Designing a Minibinder for the ATP Synthase Epsilon Chain

How can a helical protein grip a surface built mostly from strands? This site on the ATP synthase epsilon chain from Lachnospiraceae mixes oily side chains with charged ones and exposed backbone, and a binder must cover the former without leaving buried polar groups unpaired. Every structure and ranking here is computed, not measured.

The target sequence: MANVNTFGLQVMSINGIFFDGRAASITLPCSDGELCIQSHHEEMWVAIYAGEIKIRKPDGEVVTGVCGNGSVQFANNRCLVLADTIERPEDIDIRRAKEALEVAKERMRQKNSIAEYKMSQAAMARALSRLKATNKRIGGLD

The starting binder, 88 residues with four helices: ESEPIREIFAYLRPLHRSSLWPKLMRFLPAEQARLPRGRRLGMRGQLALLQRVLDDDDDDDDDDEEVLRGAIEALRAAVRARAEAAAE

A model of the two together, with the target as the first chain:
């Protein structure tokens, strides 16, 4: 028997599943503001836009995603979100740090001077520090 | 459970992967904007939206149009089933 205070939720991008499970609520970016969906919501199909998705699980945990444009549909106490892209904020930070590292590596490869090598090493060290800081999970070390 | 969600929304997932999805994403906000403030597309509104996408004469992939026709038929069946349940 389904839990009366929850609904089934699947959040997908074109490339895969971001979330699949029970939810107490989901907050989505719509054209006129945030849309909050809870259990036993009326049927709907609504466009969503680039922004932040927040999923509240039945245990109180919040899962955050950063999405592109897409849609949300709700029916039969089930919810499907289909977005062009969706990533966790920490994964975005990791990707940006890795991109900065690759740029620093390319600069080192293109330059042979000792001074430019030391400057590129410093840039690489900063990028690695950001990756280590980003890998510290905010509230996820359980 | 993933299976109930897959079955309920079986018609949307193929559309999401189809060449028709960008067209749907143009039509959906326009239809939402026509509704009174605070109203959302219900099942009949969704059916009408899909029919308008099908009727729009573009160079759509024949396979993707068949996916859309399948979605329309699934929604028509759902609308009919609700009307019958309400009459009982």
């Amino acid at each position: 028997m389904a839990n009366v205070n929850t609904f089934g939720l699947q959040v997908m991008s074109i490339n895969g599943i971001f979330f699949d499970g029970r939810a107490a609520s989901i907050t989505l970016p719509c054209s006129d503001g945030e849309l909050c969906i809870q259990s036993h919501h009326e049927e709907m199909w609504v466009a969503i836009y680039a922004g932040e998705i927040k999923i509240r699980k039945p245990d109180g945990e919040v899962v955050t995603g950063v999405c592109g444009n897409g849609s949300v549909q709700f029916a039969n106490n089930r919810c499907l979100v289909l977005a062009d892209t969706i990533e966790r904020p920490e994964d975005i930070d990791i990707r940006r740090a890795k991109e900065a590292l690759e740029v620093a590596k390319e600069r080192m490869r293109q330059k042979n001077s000792i001074a430019e090598y030391k400057m590129s090493q410093a840039a690489m060290a900063r990028a690695l520090s950001r990756l280590k800081a980003t890998n510290k999970r905010i509230g996820g070390l359980d | 459970e993933s299976e109930p969600i897959r079955e309920i929304f079986a018609y949307l997932r193929p559309l999401h992967r189809s060449s028709l999805w960008p067209k749907l994403m143009r039509f959906l906000p326009a239809e939402q904007a026509r509704l009174p403030r605070g109203r959302r597309l219900g099942m009949r509104g969704q059916l009408a939206l899909l029919q308008r996408v099908l009727d729009d004469d573009d160079d759509d992939d024949d396979d993707d149009e068949e996916v859309l026709r399948g979605a329309i038929e699934a929604l028509r069946a759902a609308v009919r089933a609700r009307a019958e349940a309400a009459a009982e």

Each variant is built from the current lead and compared with it, and ranking higher means better predicted binding. Edited residues always belong to the binder.

What happens with Ser2 to Tyr near the N-terminus, plus Ile5 to Leu and His16 to Val in helix 1?

Result: The variant ranks lower and has no reliable placement. Ser2 had no lasting contact, Ile5 touched target Arg78, and His16 lay against target Ser13, Ile14 and Leu82. Valine is shorter and favors helices less, which may matter, but the edits cannot be separated.

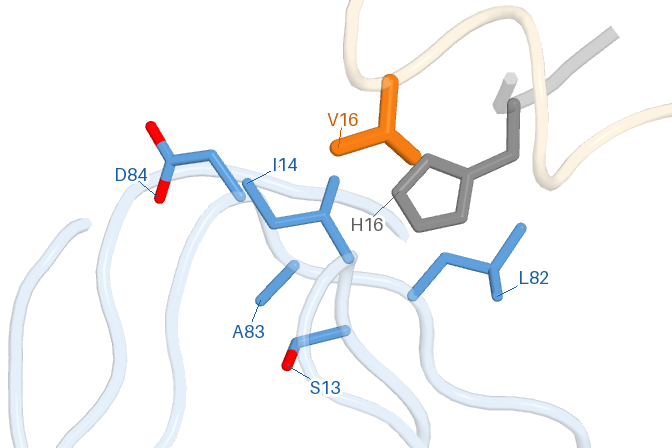
His16 to Val near target Ser13, Ile14 and Leu82, with the old side chain gray, the new one orange and target residues blue. These views use one predicted model apiece and draw its polar contacts as dashes; the text follows the consensus of the predictions, so the two can differ.

How about Arg40 to Met, in the loop before helix 3, and Gln46 to Phe, within that helix?

Result: This pair ranks lower, with no trustworthy docked model. Arg40 rested on target Met44 and Val46, while Gln46 touched target Trp45 and hydrogen-bonded to target Gln73. A rigid phenyl ring may be too bulky there.

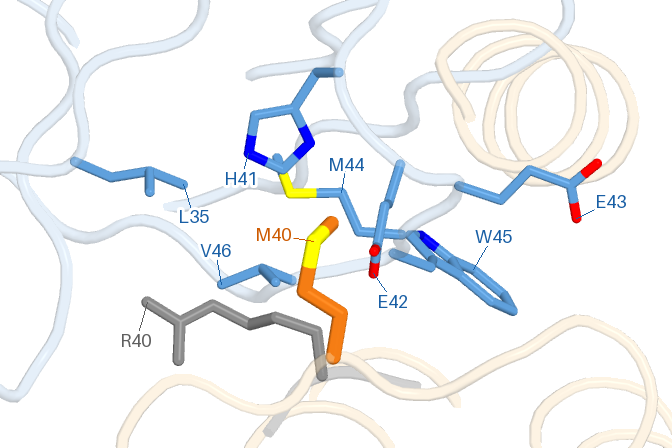
Arg40 to Met near target Met44 and Val46, overlaid on the lead's pose.

What do Leu41 to Val, in that loop, and Met43 to Leu and Gln46 to Ser, in helix 3, do together?

Result: They rank higher, giving a new lead. Val41 keeps the backbone hydrogen bond to target Trp45, and Leu43 settles against target Glu43, which methionine only grazed. Ser46 still touches that tryptophan but gives up the bond to target Gln73. Binder Leu28 also reaches target Val46, so smaller side chains may allow a closer fit.

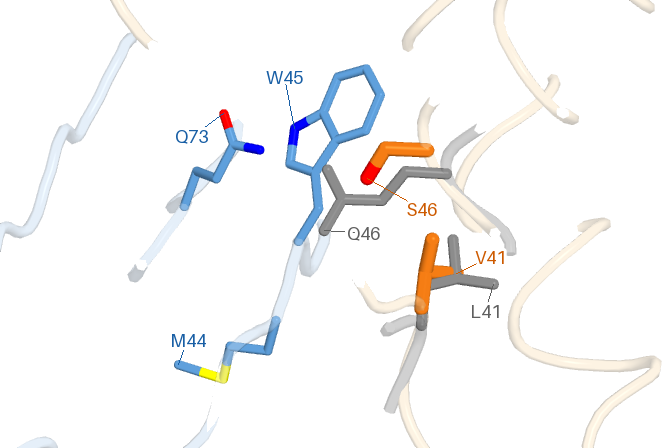
Leu41 to Val and Gln46 to Ser beside target Met44, Trp45 and Gln73.

What follows from Ile5 to Ser and Arg6 to Gln in helix 1, with Met25 to Arg in helix 2?

Result: The ranking falls far lower, and the binder's position becomes uncertain. In the lead, Ile5 touches target Asn76 and Met25 covers target Gly70 and Ser71. Removing Arg6's positive charge from near target Arg78 should help, so the lost nonpolar side chains are likelier causes.

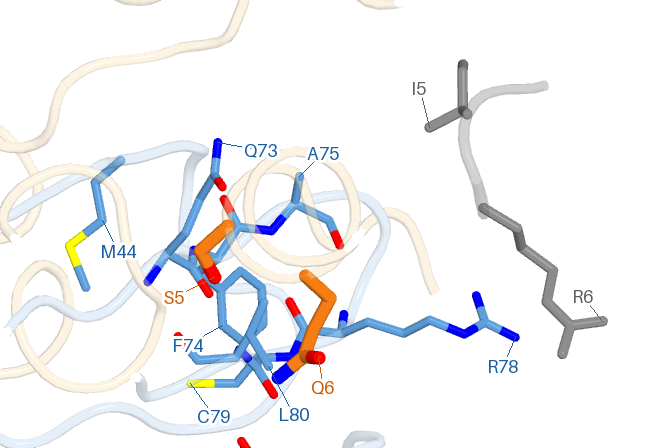
Ile5 to Ser and Arg6 to Gln near target Ala75 and Arg78, overlaid on the lead's pose.

How do Ile5 to Met and Arg13 to Lys in helix 1 fare with Gln32 to Glu in helix 2?

Result: The variant ranks higher and takes the lead. Met5 touches target Ala75 as well as Asn76. Lys13 preserves the hydrogen bond to target Gln10 and the contact with Met12, adding Leu80. Glu32, replacing a largely idle glutamine, meets target Val46 and accepts a backbone hydrogen bond from Ala47. These gains may outweigh lost packing between binder Pro29 and target Ala47, and between binder Arg82 and target Glu43.

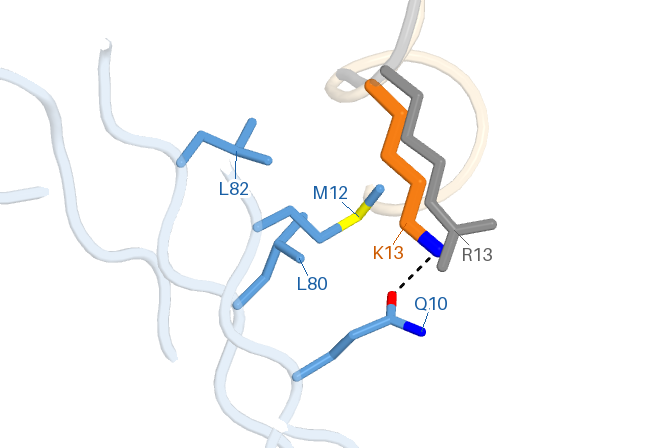
Arg13 to Lys among target Gln10, Met12 and Leu80.

What about Pro29 to Ile and Glu32 to Tyr in helix 2, with Val41 to Met in the loop?

Result: They rank far lower, and no dependable complex emerges. Pro29 only brushed target Ala47 and Tyr49, and methionine could in principle keep Val41's backbone bond. Losing the Glu32 carboxylate, which paired with the target backbone, is one plausible cause.

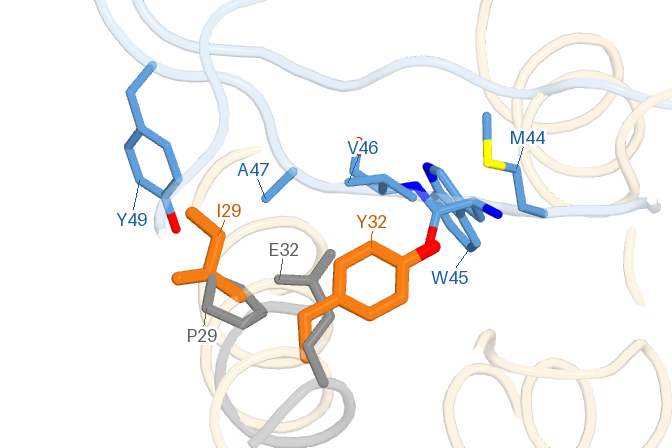
Glu32 to Tyr and Pro29 to Ile near target Val46, Ala47 and Tyr49, overlaid on the lead's pose.

What comes of Leu49 to Val in helix 3 and Glu88 to Gln at the C-terminus?

Result: The pair ranks higher and is carried forward. Position 49 touches target Trp45 before and after, while position 88 stays out of steady contact. Binder Pro29 regains target Ala47, and binder Arg6 draws away from target Arg78. These small shifts do not clearly explain the gain.

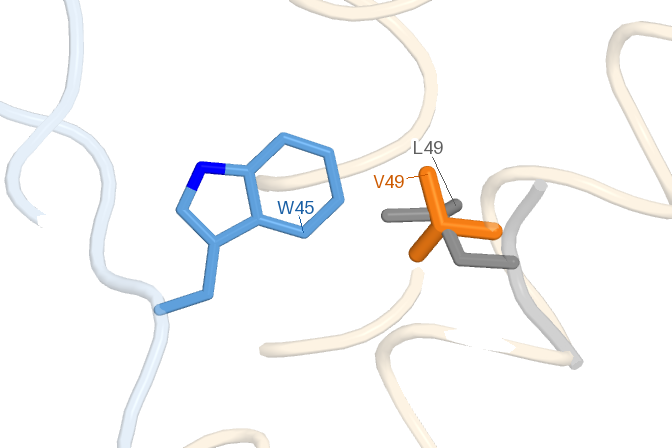
Leu49 to Val beside target Trp45.

What if Lys13 to Arg in helix 1 accompanies Arg82 to Lys in helix 4?

Result: The ranking is about level, and the lead stays. Arg13 makes the same contacts with target Gln10, Met12 and Leu80, and Lys82 keeps the salt bridge to target Glu43. Either long, positive side chain seems to serve at both positions.

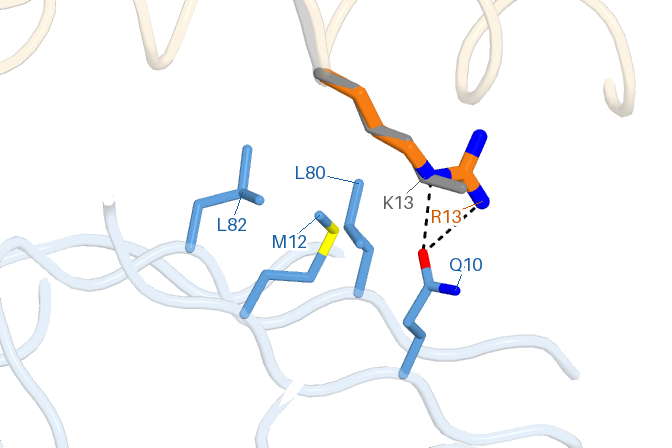
Lys13 to Arg near target Gln10, Met12 and Leu80.

How does the design respond to Leu12 to Phe in helix 1 and Arg40 to Tyr in the loop?

Result: It ranks higher, and both edits join the lead. Phe12 keeps target Gln73 and extends to Trp45. Tyr40 sacrifices arginine's salt bridge with target Asp32 but spreads over Leu35, His41 and Glu42, besides Met44 and Val46. Binder Pro29 again loses target Ala47. The rings probably help by covering more surface, though neither is tested alone.

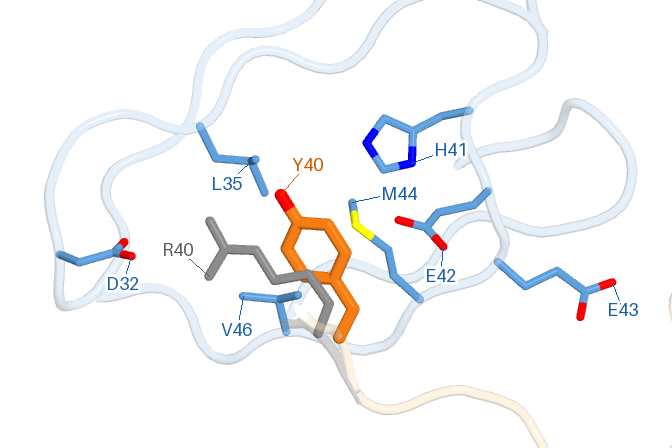
Arg40 to Tyr among target Asp32, Leu35, His41, Met44 and Val46.

Where does Phe9 to Glu in helix 1 leave the design, when paired with Arg82 to Lys?

Result: It ranks about the same, so neither edit is kept. Phe9 spanned target Gln73, Phe74, Ala75, Arg78, Cys79 and Leu80. Glu9 still touches target Leu80 and forms a salt bridge with Arg78, which may repay the lost packing. Lys82 remains paired with target Glu43.

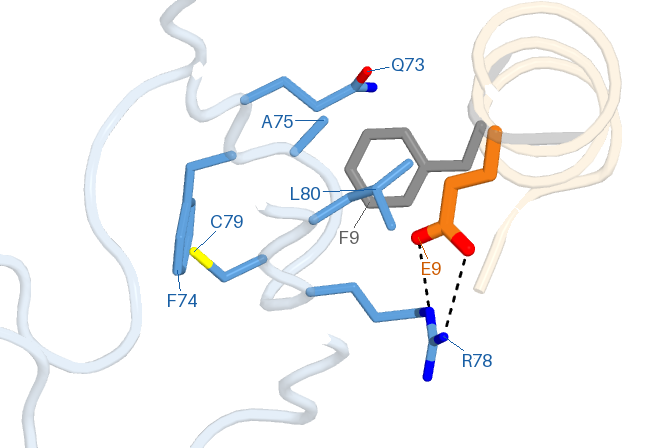
Phe9 to Glu near target Gln73, Arg78 and Leu80.

What is the effect of Arg6 to Gln, Lys13 to Tyr and Ser46 to Ala?

Result: This variant ranks far lower. Gln6 still touches target Arg78 and Ala46 still touches target Trp45. Tyr13 retains target Met12 but loses Leu80 and the hydrogen bond to Gln10, making it the likeliest cause. A new bond from binder Arg17 to the backbone of target Ile14 does not make up the difference.

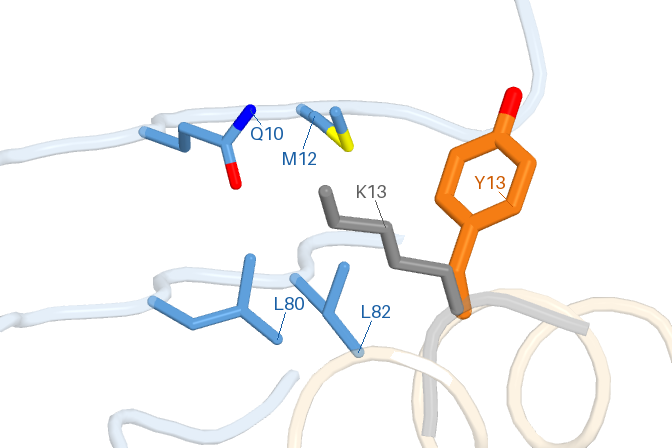
Lys13 to Tyr beside target Gln10, Met12 and Leu80.

And Arg6 to Glu with Tyr40 to Gln?

Result: The ranking hardly moves, leaving the lead in place. Glu6 gains a salt bridge with target Arg78, while Gln40 keeps only target Met44 and Val46 from tyrosine's broad footprint. A gain and a loss may be cancelling.

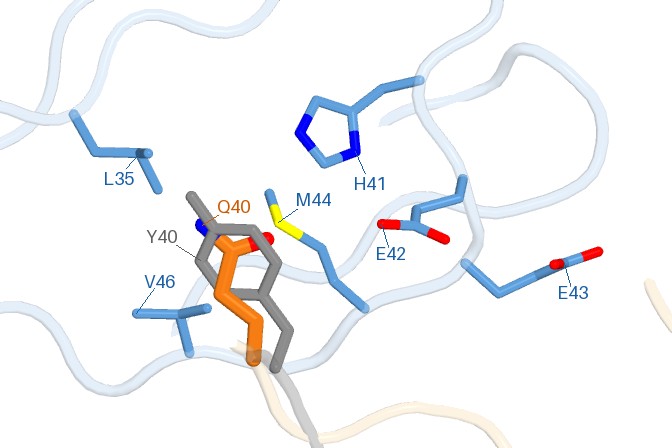
Tyr40 to Gln near target Leu35, His41, Met44 and Val46.

What happens when Phe9 to Asp and Phe12 to Gln combine with Leu50 to Ile in helix 3?

Result: The variant ranks far lower, without a credible binding position. Phe12 and Leu50 both leaned on target Trp45, and Phe9 covered the patch around target Leu80. Since glutamate was tolerated at position 9, charge alone is an unlikely cause. Aspartate's shorter reach or the loss of both rings may be responsible.

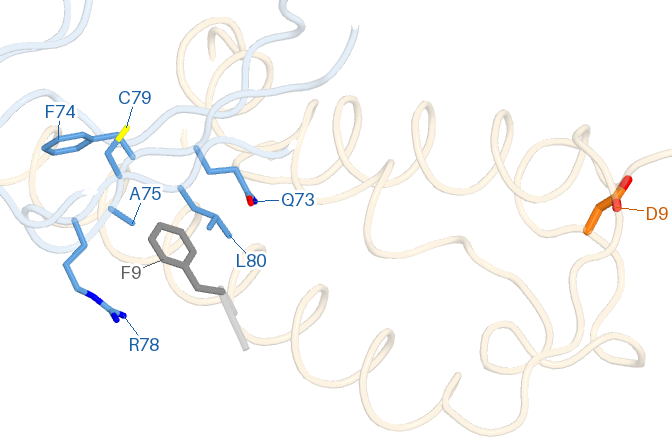
Phe9 to Asp near target Arg78 and Leu80, overlaid on the lead's pose.

How about Phe9 to Asn and Phe12 to His, with Leu24 to Lys in helix 2?

Result: These also rank far lower, and the placement is unresolved. Polar groups again replace the rings over target Trp45, Gln73 and Leu80, plausibly weakening the nonpolar center of the interface. Leu24 had only a glancing contact with that tryptophan, but lysine there could disturb the binder's own packing.

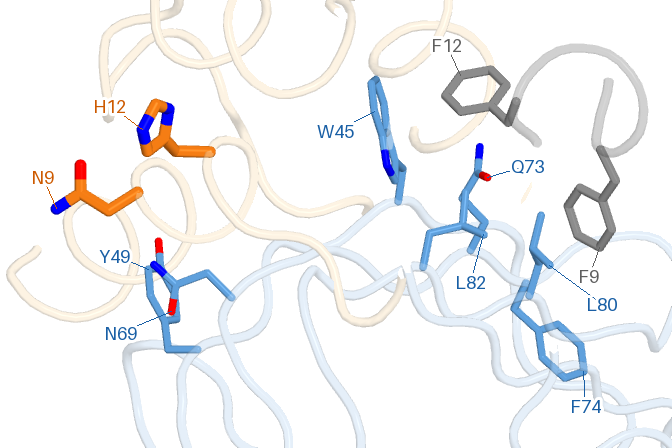
Phe9 to Asn and Phe12 to His near target Trp45, Gln73 and Leu80, overlaid on the lead's pose.

What do Glu32 to Ser and Ser46 to Pro bring?

Result: Together they rank far lower. Ser32 loses target Val46 and the backbone bond to Ala47. Pro46 still touches target Trp45, but lacks a backbone NH and may strain helix 3. Binder Phe9 and Met25 also shed contacts, suggesting a wider shift.

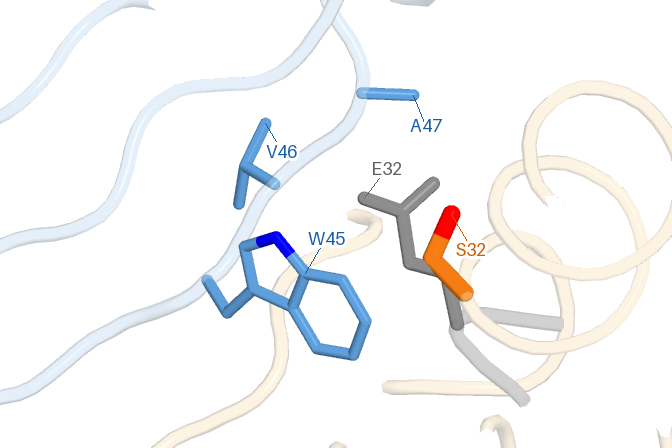
Glu32 to Ser near target Val46 and Ala47.

What about Arg6 to Asn with Leu28 to Ile in helix 2?

Result: The pair ranks far lower. Asn6 only skims target Asn76 and Arg78. Ile28 keeps target Trp45 and Ala47 but misses Val46, while binder Phe9 loses target Ala75 and binder Met25 loses target Ser71. Isoleucine's branch near the backbone may unsettle the helix, though neither edit is isolated.

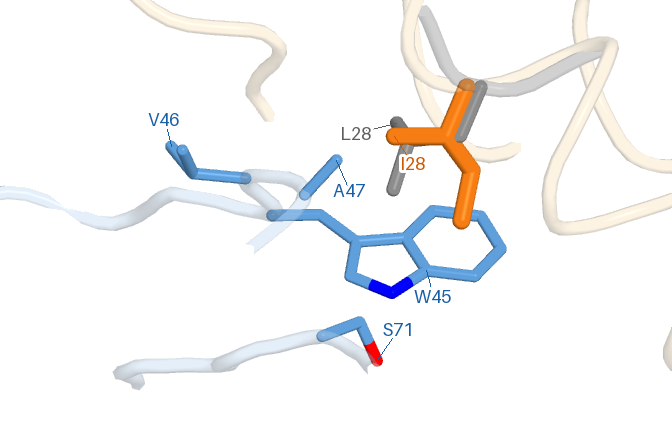
Leu28 to Ile beside target Trp45, Val46 and Ala47.

The best design is therefore the lead that gained Phe12 and Tyr40. It also carries Met5, Lys13, Glu32, Val41, Leu43, Ser46, Val49 and Gln88, ranks far higher than the start, and has a confidently predicted interface.

Its sequence: ESEPMREIFAYFKPLHRSSLWPKLMRFLPAEEARLPRGRYVGLRGSLAVLQRVLDDDDDDDDDDEEVLRGAIEALRAAVRARAEAAAQ

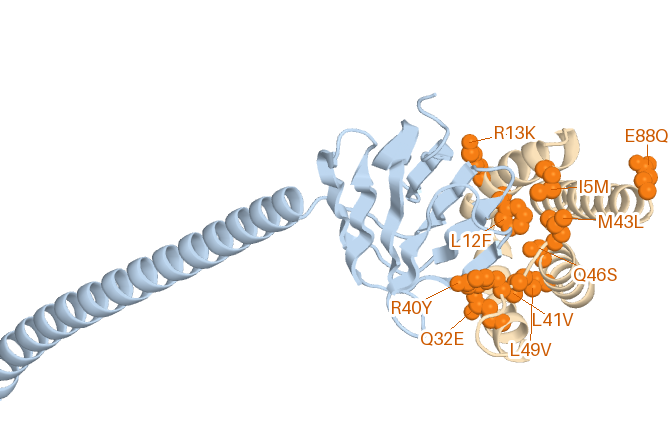
The final complex, with the target pale blue, the binder pale orange and side chains changed from the start as orange spheres.

What does this target want? The predictions favor surrounding target Trp45 with binder Phe12, Leu28, Val49 and Leu50, a small serine at 46, and a backbone hydrogen bond from position 41. Binder Met5, Phe9, His16, Met25 and Tyr40 extend the covered surface, although glutamate at 9 and glutamine at 40 are tolerated alongside other edits.

Among polar contacts, they favor lysine or arginine at binder position 13 for target Gln10, glutamate at 32 for the backbone of target Ala47, and a positive charge at 82 for target Glu43. Because the edits came in groups, the warnings are inferences: avoid making both 9 and 12 polar, replacing Glu32, or introducing tyrosine at 13, arginine at 25, isoleucine at 28, or phenylalanine or proline at 46.